Designing a minibinder against bacterial glutamyl-tRNA amidotransferase

The surface this binder covers is mostly helical. At one end, methionines and alanines lie among lysine and arginine side chains. At the other, glutamines, a tyrosine and more arginines sit near a pair of glutamates.

Target sequence: MTLKEQIIADMTAAMKAKDASRTSTLRMVKAAIMNREKESGTPIDDEDVLKLLRSQVKQRRDSVEQYQKANRQDLAEKETTEIAVIESYLPQAASAEEIEQAVVEAIAETGATSMKDMGAVMKASMAKLAGKNAEGRFVSETVKKKLS

Starting binder, 74 residues: GYEDLSDEELERIYDEIDAAEVRAQVAEIMSLGPTPEERAVLEEALRIARRDPAYAFYYLRQDPRLQIYQALGQ

Backbone model:
Amino acid sequence: MTLKEQIIADMTAAMKAKDASRTSTLRMVKAAIMNREKESGTPIDDEDVLKLLRSQVKQRRDSVEQYQKANRQDLAEKETTEIAVIESYLPQAASAEEIEQAVVEAIAETGATSMKDMGAVMKASMAKLAGKNAEGRFVSETVKKKLS
Amino acid sequence: GYEDLSDEELERIYDEIDAAEVRAQVAEIMSLGPTPEERAVLEEALRIARRDPAYAFYYLRQDPRLQIYQALGQ
């Protein structure tokens, strides 16, 4: 099931459940996807859906900041709720703790003892973090700390 | 209940809700004396709402030229 298909199915489920906030958010996301396909003339793939979702999160975060400056915390909270819905479809960023745990496990698994083993540890670490959004730079820094 | 409605019927219900919200927000901002450029954005939102109210609602909310009105009009 593509990300587009999942979003549309969740939208329909939210409509049937009368979940007004979730329905409104997912309807806007679906509409943005459809408009993107219309403009490009090509079907959208999961990578393009993810880019679109990140853009919509950024726009809503900008709105949160403006509402907070205007002392409209009620509107900021509404935007924050919508951000949470959209972020549920994005890969989650790996925490520092999750990266450290993956590196510790990778070192144990590979038997690494020094920087000459860096490549093997990196490969094992990234495999353990495959379900998360982990930047290689932060992982490599953690590996260097553990092996130095 | 809603579980017995077709996808088309459900979308019609929510289209009507979103279109009404777009019209209400446009009317509110029009009453505050928008510039010609801001008026053009509002009119485009109304045109979009005839076919795609959910996108019209998003279009209206994200335009940086209108963000000040969103904080003041509510």
């Amino acid at each position: 099931m593509t990300l587009k298909e999942q979003i549309i199915a969740d939208m329909t489920a939210a409509m049937k459940a009368k979940d007004a906030s979730r329905t409104s958010t997912l309807r806007m996301v679906k509409a943005a996807i459809m408009n993107r396909e219309k403009e490009s003339g090509t079907p959208i793939d999961d990578e393009d859906v993810l880019k679109l979702l990140r853009s919509q999160v950024k726009q809503r975060r900008d709105s949160v900041e403006q509402y907070q400056k205007a002392n409209r915390q009620d509107l900021a909270e509404k935007e924050t709720t919508e951000i949470a819905v959209i972020e549920s479809y994005l890969p989650q960023a790996a925490s520092a703790e999750e990266i450290e745990q993956a590196v510790v496990e990778a070192i144990a698994e590979t038997g690494a003892t020094s920087m000459k083993d860096m490549g093997a540890v990196m490969k094992a670490s990234m495999a353990k973090l495959a379900g998360k959004n982990a930047e290689g730079r932060f992982v490599s820094e953690t590996v260097k700390k553990k092996l130095s | 209940g809603y579980e017995d409605l077709s996808d088309e019927e459900l979308e019609r219900i929510y289209d009507e809700i979103d279109a009404a919200e777009v019209r209400a927000q446009v009317a509110e901002i029009m009453s505050l004396g928008p510039t010609p450029e801001e008026r053009a954005v509002l009119e485009e939102a109304l045109r979009i709402a005839r076919r795609d109210p959910a996108y019209a609602f998003y279009y209206l909310r994200q335009d940086p030229r209108l963000q000040i009105y969103q904080a003041l009009g509510q």

All structures and binding outcomes here come from a computer model's assessment of the interface, and none has been measured. Each round makes changes to the incumbent, the best design so far, and is compared with it. Changes always refer to binder residues.

Round 1. Y2W and A54V enlarge two side chains: Tyr2, a loop residue resting on the target's Lys16 and Lys18, and Ala54 in helix 3, which touches target Arg27. The pair is expected to reduce affinity, so the incumbent stays. Trp2 keeps both lysine contacts and adds a hydrogen bond to the backbone of target Met15, while Val54 also reaches target Ala31. These added contacts do not explain the loss.

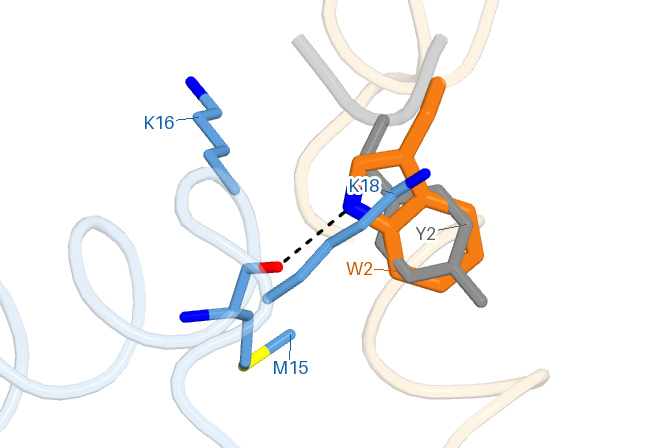
Y2W beside target Met15, Lys16 and Lys18, with the old side chain in gray, the new one in orange and target residues in blue. Throughout, dashed lines are the polar contacts of just the one model drawn; the text counts only contacts that most of the models share.

Round 2. L10W and D15Q both fall in helix 1, where Leu10 lies against target Met15 and Lys16, and Asp15 forms a salt bridge with target Arg27. By the model, this variant is far less likely to bind, and it is dropped. No reliable complex emerges. Tryptophan may crowd the leucine's site, and glutamine gives up a charge that complements the arginine.

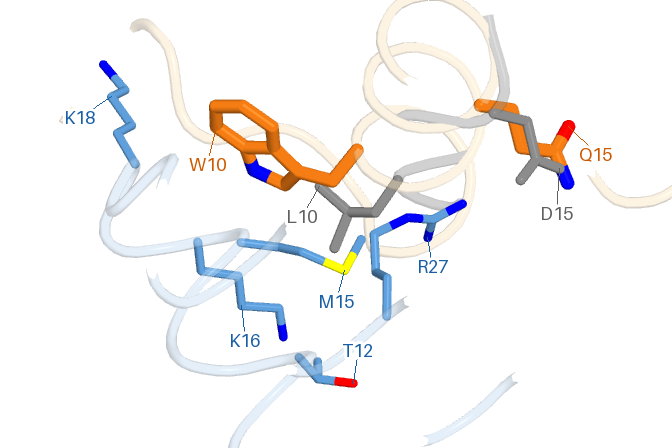
L10W and D15Q with target Thr12, Met15, Lys16, Lys18 and Arg27.

Round 3. L10K puts a charge at the same leucine. R61Q neutralizes Arg61 in helix 3, which bridges to target Glu79 and Glu82 while sitting near target Arg60. Predicted affinity falls sharply, and the incumbent remains. The model cannot place this binder with confidence. Lys10 could be repelled by target Lys16, and any relief from Arg60 repulsion comes at the price of the salt bridges.

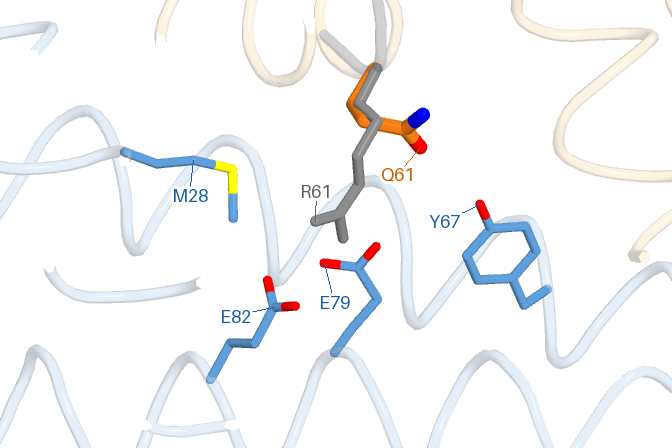
R61Q, laid onto the earlier design's pose, with target Met28, Tyr67, Glu79 and Glu82.

Round 4. The changes are Y14S and Q70H. Tyr14 in helix 1 lies against target Met15, Thr23 and Arg27 and hydrogen bonds to the Met15 backbone. Gln70 in helix 4 touches target Tyr67. The variant is much less likely to bind, by the model, and is discarded. Its position on the target is uncertain. Serine probably leaves the ring's space empty, though His70 may contribute.

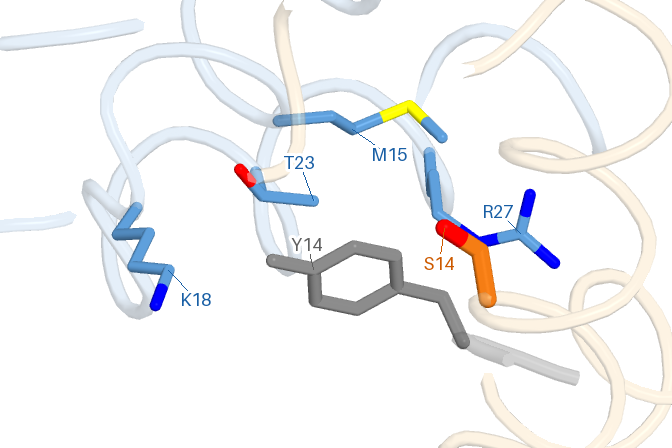
Y14S with target Met15, Lys18, Thr23 and Arg27.

Round 5. L10I swaps the leucine on target Met15 and Lys16 for its isomer, and A54E adds an acid beside target Arg27. Together they are expected to reduce affinity and are not kept. Ile10 retains the leucine's partners, while Glu54 makes a salt bridge with target Lys30. Elsewhere, binder Tyr14 loses its hydrogen bond to Met15, and binder Tyr55 and Tyr58 rearrange their contacts. The new charge pair may come with a less favorable seating.

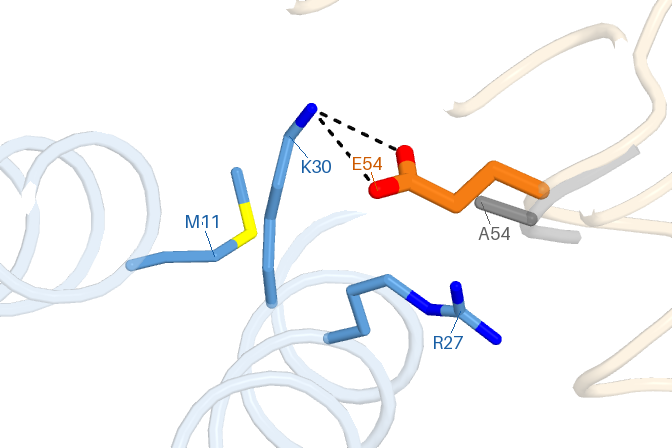
A54E, with the old binder laid onto the new pose, near target Met11, Arg27 and Lys30.

Round 6. D18N, A54W and A71Y come together. Asp18 in helix 1 pairs with target Arg27, which Ala54 also touches. Ala71 in helix 4 rests on target Tyr67 and makes a backbone hydrogen bond with target Arg72. A large reduction in affinity is expected, leaving the incumbent in place. The model finds no convincing arrangement. The lost charge or either bulky ring could be responsible.

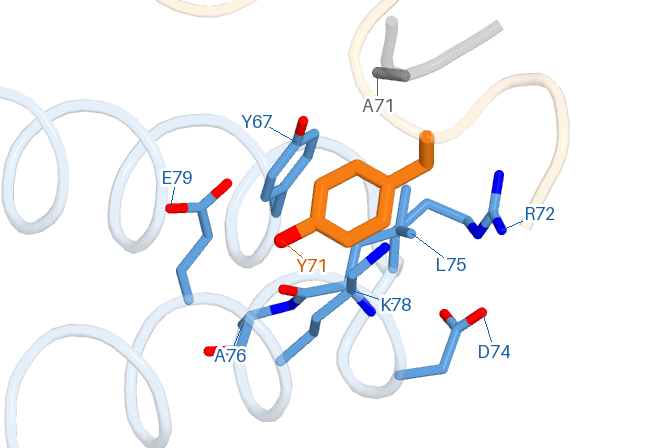
A71Y, laid onto the earlier design's pose, with target residues including Tyr67, Arg72, Leu75 and Glu79.

Round 7. Y14H alters the ring on target Met15, Thr23 and Arg27. D52F replaces a loop residue that only grazes target Ala31. Y58Q replaces a helix 3 tyrosine that contacts target Met28 and Gln56 and hydrogen bonds to Gln59. Predicted affinity is essentially unchanged, so the incumbent holds. His14 keeps the tyrosine's packing, and binder Tyr2 takes over the hydrogen bond to Met15. Phe52 settles on Ala31, and Gln58 hydrogen bonds to Gln56. Histidine may be an adequate substitute ring, although gains and losses could be cancelling.

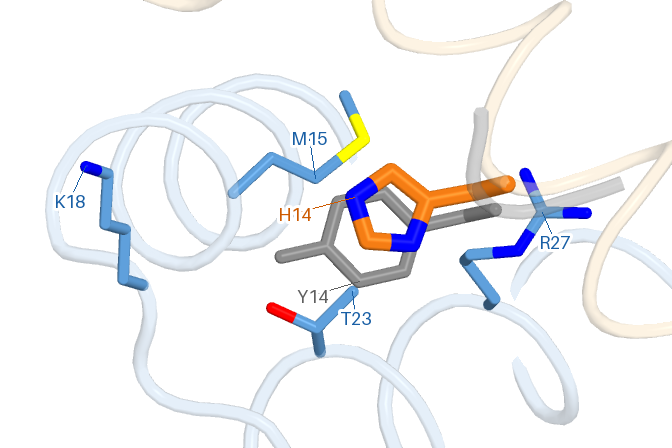
Y14H with target Met15, Lys18, Thr23 and Arg27.

Round 8. E11H, Y14T and F57P affect Glu11, which touches target Met15 and bridges to Lys30, the Tyr14 ring beside it, and Phe57, which rests on target Met28. The model rates binding far less likely, and the set is dropped. No dependable pose results. Besides removing a charge and both rings, the changes put proline into helix 3, which may distort it.

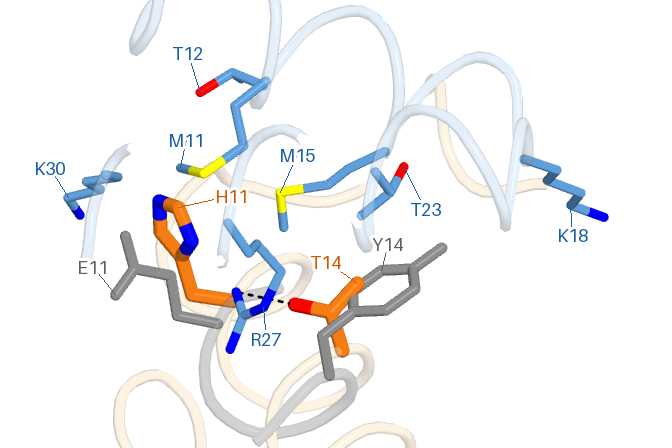
Y14T and E11H with target residues including Met15, Thr23, Arg27 and Lys30.

Round 9. Y14D, A71D and Q74D place aspartates at the tyrosine on target Met15, the alanine on target Tyr67 and the terminal glutamine that brushes target Arg72. They are expected to reduce affinity greatly and are not adopted. The binder has no well-defined placement. Even with target arginines nearby, a short acid is probably a poor replacement for nonpolar packing.

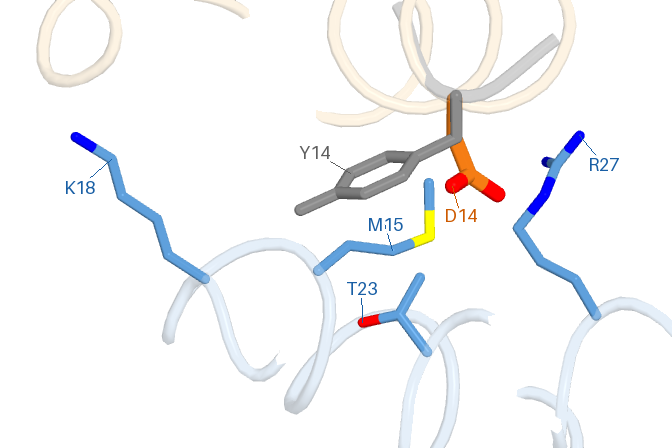
Y14D, laid onto the earlier design's pose, with target Met15, Lys18, Thr23 and Arg27.

Round 10. E11K reverses the charge facing target Lys30, and Y14S removes the ring from target Met15, Thr23 and Arg27. Binding becomes much less likely, by the model, and the incumbent stands. The predicted complex is unreliable. Lys11 would face positive charges, but Y14S also appears in round 4, so repulsion need not be the whole cause.

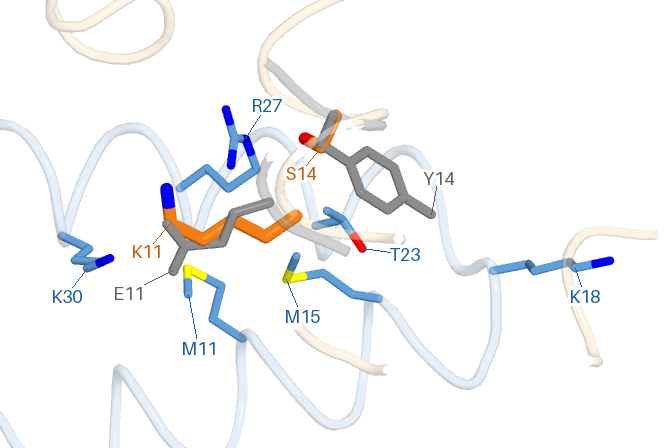
Y14S and E11K, laid onto the earlier design's pose, with target residues including Met15, Arg27 and Lys30.

Round 11. The changes are Y55F, Q70R and G73A. Tyr55 in helix 3 covers target Ala31, Ala32 and Asn35 and hydrogen bonds to Asn35. Gln70 touches target Tyr67, and Gly73 in the tail has no stable contact. The combination is expected to enhance affinity and becomes the incumbent. Phe55 stays on Ala31 and Asn35 without the hydroxyl. Arg70 hydrogen bonds to Tyr67, Ala73 makes a backbone hydrogen bond with target Arg72, and binder Gln67 gains contact with target Ser63. A better-anchored C-terminal end is plausible, but no single change can take the credit.

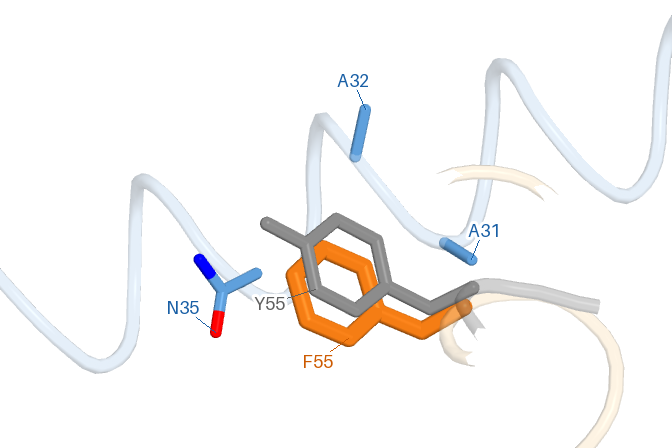
Y55F with target Ala31, Ala32 and Asn35.

Round 12. L10F and Y14T alter neighbors on target Met15, while A73E replaces the new alanine bonded to target Arg72. Predicted affinity drops far below the incumbent's, so none is kept. The model offers no trustworthy pose. A ring at position 10 apparently does not make up for losing the one at 14, though Glu73 may also matter.

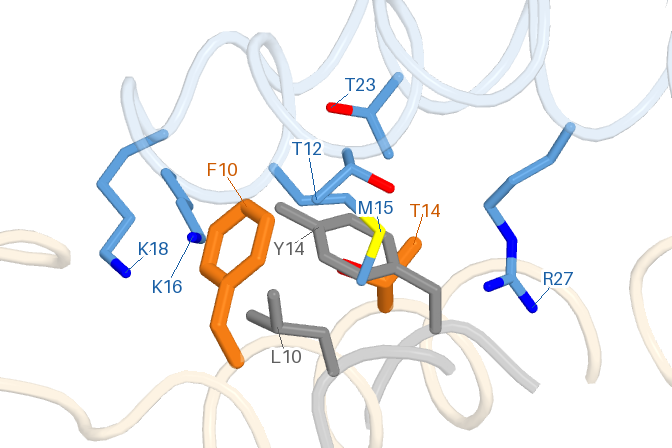
Y14T and L10F with target residues including Met15, Lys16, Thr23 and Arg27.

Round 13. Y14L puts an aliphatic side chain in the ring's place on target Met15, Thr23 and Arg27. Q67S shortens a helix 4 glutamine that hydrogen bonds to target Ser63 and touches target Gln66 and Tyr67. This pair is expected to reduce affinity sharply and is discarded. Leu14 still meets Met15 and Arg27 but loses Thr23 and the hydrogen bond, while Ser67 bonds to Gln66 instead. Binder Tyr2 also leaves target Lys16, and binder Tyr58 leaves target Met28. Hydrophobicity alone may be insufficient at position 14.

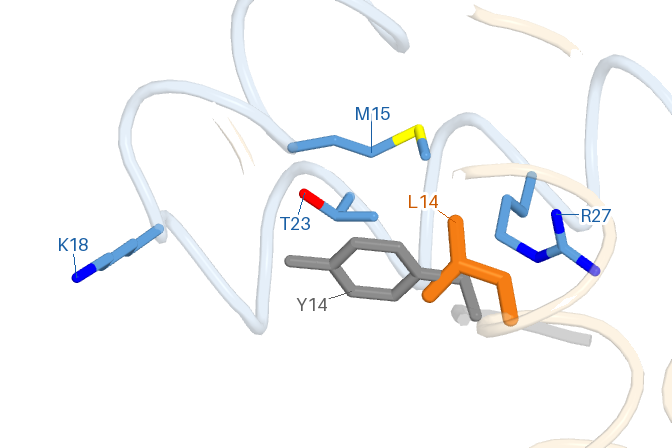
Y14L with target Met15, Lys18, Thr23 and Arg27.

Round 14. Y2E, A54Y and R61Q replace the tyrosine on target Lys16 and Lys18, the alanine on target Arg27, and the arginine that touches target Met28 and bridges to Glu79 and Glu82. By the model, the result is far less likely to bind, and the incumbent continues. Its docking is unresolved. Crowding at 54 and lost salt bridges at 61 are both plausible, echoing rounds 6 and 3.

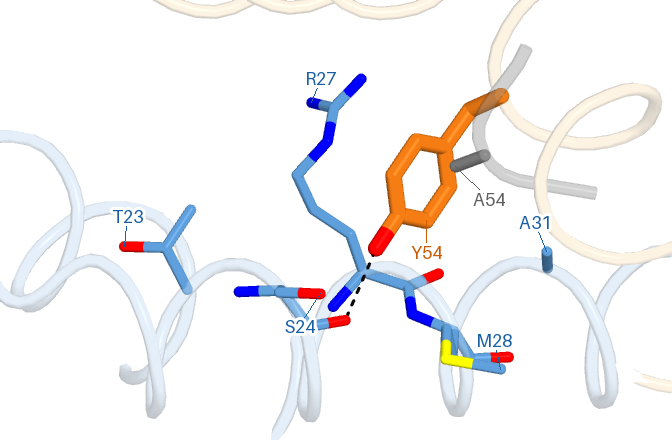
A54Y with target Thr23, Ser24, Arg27, Met28 and Ala31.

Round 15. D18Y replaces an acid paired with target Arg27, and F55D replaces the ring on target Ala31 and Asn35. The expected loss of affinity is large, so both are dropped. No credible complex is predicted. The chemistry looks mismatched at each site, since the arginine loses a countercharge and the alanine gains a charged neighbor.

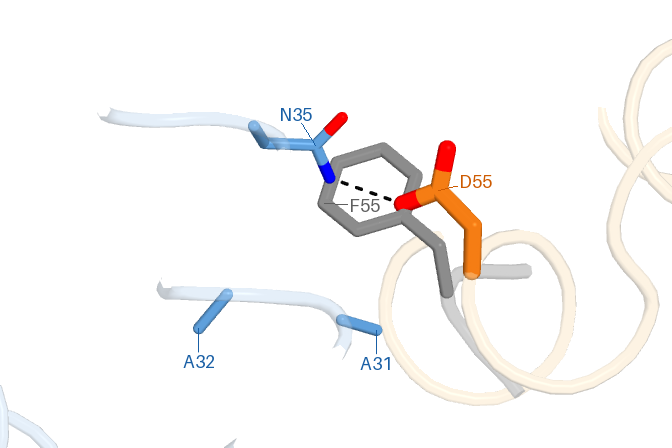
F55D with target Ala31, Ala32 and Asn35.

Round 16. D18Y, again at the Arg27 salt bridge, comes with Y58H and Q62R. Tyr58 now lies on target Met28, Ala32 and Gln56, and Gln62 in helix 3 skims target Gln59. The model makes binding much less likely, leaving the incumbent unchanged. Placement is again uncertain. The missing Asp18 charge is a recurring suspect, and Arg62 could add repulsion near target Arg60.

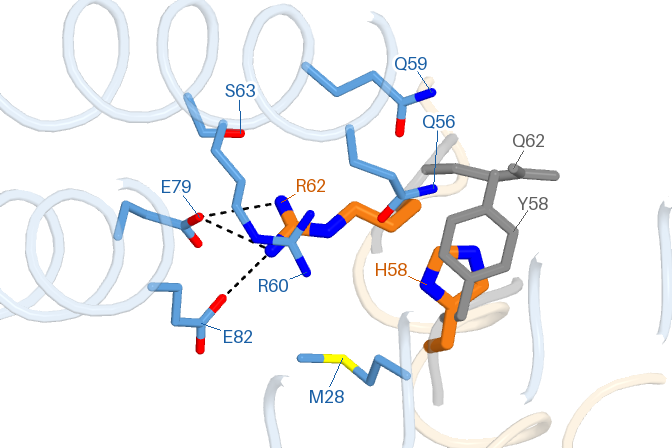
Y58H and Q62R with target residues including Met28, Gln56, Gln59 and Arg60.

Round 17. E21P in helix 1 and Y69R in helix 4 replace residues with no lasting target contact. The variant is more likely to bind, by the model, and takes over as incumbent. Neither new residue makes a stable contact either. Instead, binder Arg61 packs against target Arg60, binder Gln62 hydrogen bonds to target Gln59, and binder Ile68 meets target Gln66. Binder Tyr58 loses target Met28, and binder Gln67 loses target Ser63. An indirect effect on helix positioning is possible, but the contacts do not settle it.

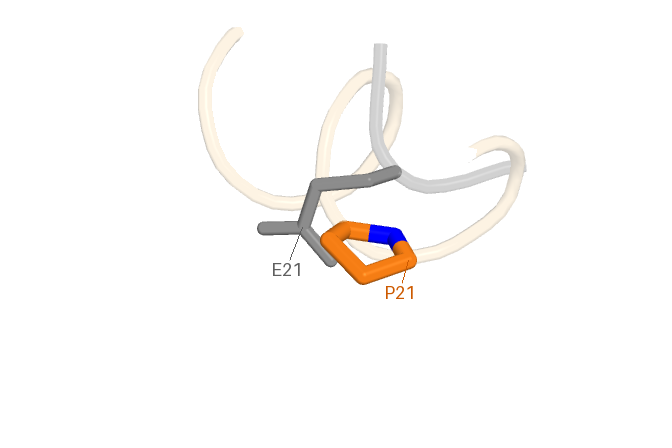
E21P, with no target residue close enough to be drawn.

Round 18. Y2D replaces the ring on target Lys16 and Lys18. Y14W enlarges the ring on target Met15, Thr23 and Arg27, at a position now hydrogen bonded to both Met15 and Arg27. The pair is expected to reduce affinity and is not retained. Asp2 bridges to Lys18 but leaves Lys16. Trp14 keeps the packing and adds target Ala20, yet loses both hydrogen bonds. Those losses may outweigh the extra surface and new charge pair.

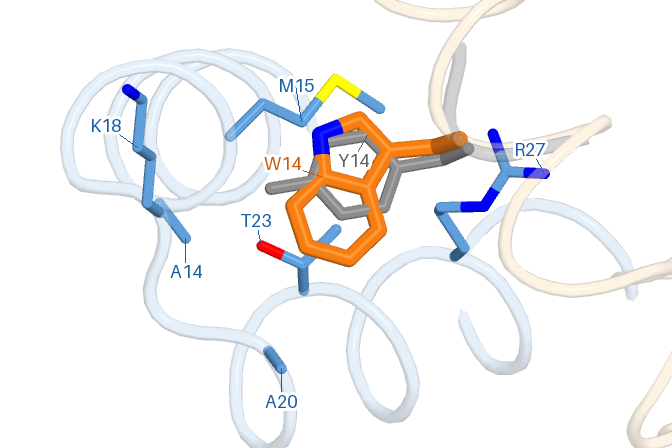
Y14W with target residues including Met15, Ala20, Thr23 and Arg27.

The best design overall comes from round 17 and carries E21P, Y55F, Y69R, Q70R and G73A. Its interface is modelled with confidence, and it is predicted to be far more likely to bind than the starting design.

Final sequence: GYEDLSDEELERIYDEIDAAPVRAQVAEIMSLGPTPEERAVLEEALRIARRDPAFAFYYLRQDPRLQIRRALAQ

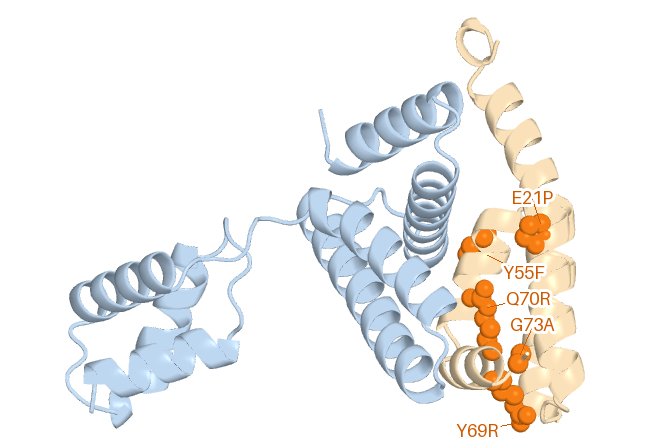
The whole final complex, with the target in pale blue, the binder in pale orange and side chains that differ from the start as orange spheres.

So what does this target want? Since the changes come in groups, advice for any one position is an inference. The predictions favor leucine at binder position 10 and tyrosine at 14, both against target Met15. Histidine at 14 appears tolerable in one combination and tryptophan accompanies a loss, while every variant without a ring there fares far worse. They also favor acids at binder positions 11, 15 and 18 facing target Arg27 and Lys30, and arginine at 61 facing target Glu79 and Glu82.

In between, the model prefers a small alanine at binder position 54, with the final design's Phe55, Phe57 and Tyr58 covering the target from Met28 to Asn35. At the ends, it favors keeping binder Tyr2 on the target's Lys16 and Lys18, and having binder Gln67, Arg70, Ala71 and Ala73 along target Tyr67, Arg72 and Leu75. The predictions argue against removing the established charge pairs, enlarging positions 10 or 54, and putting aspartate where a ring packs. An extra salt bridge or contact alone is no guarantee of better predicted affinity.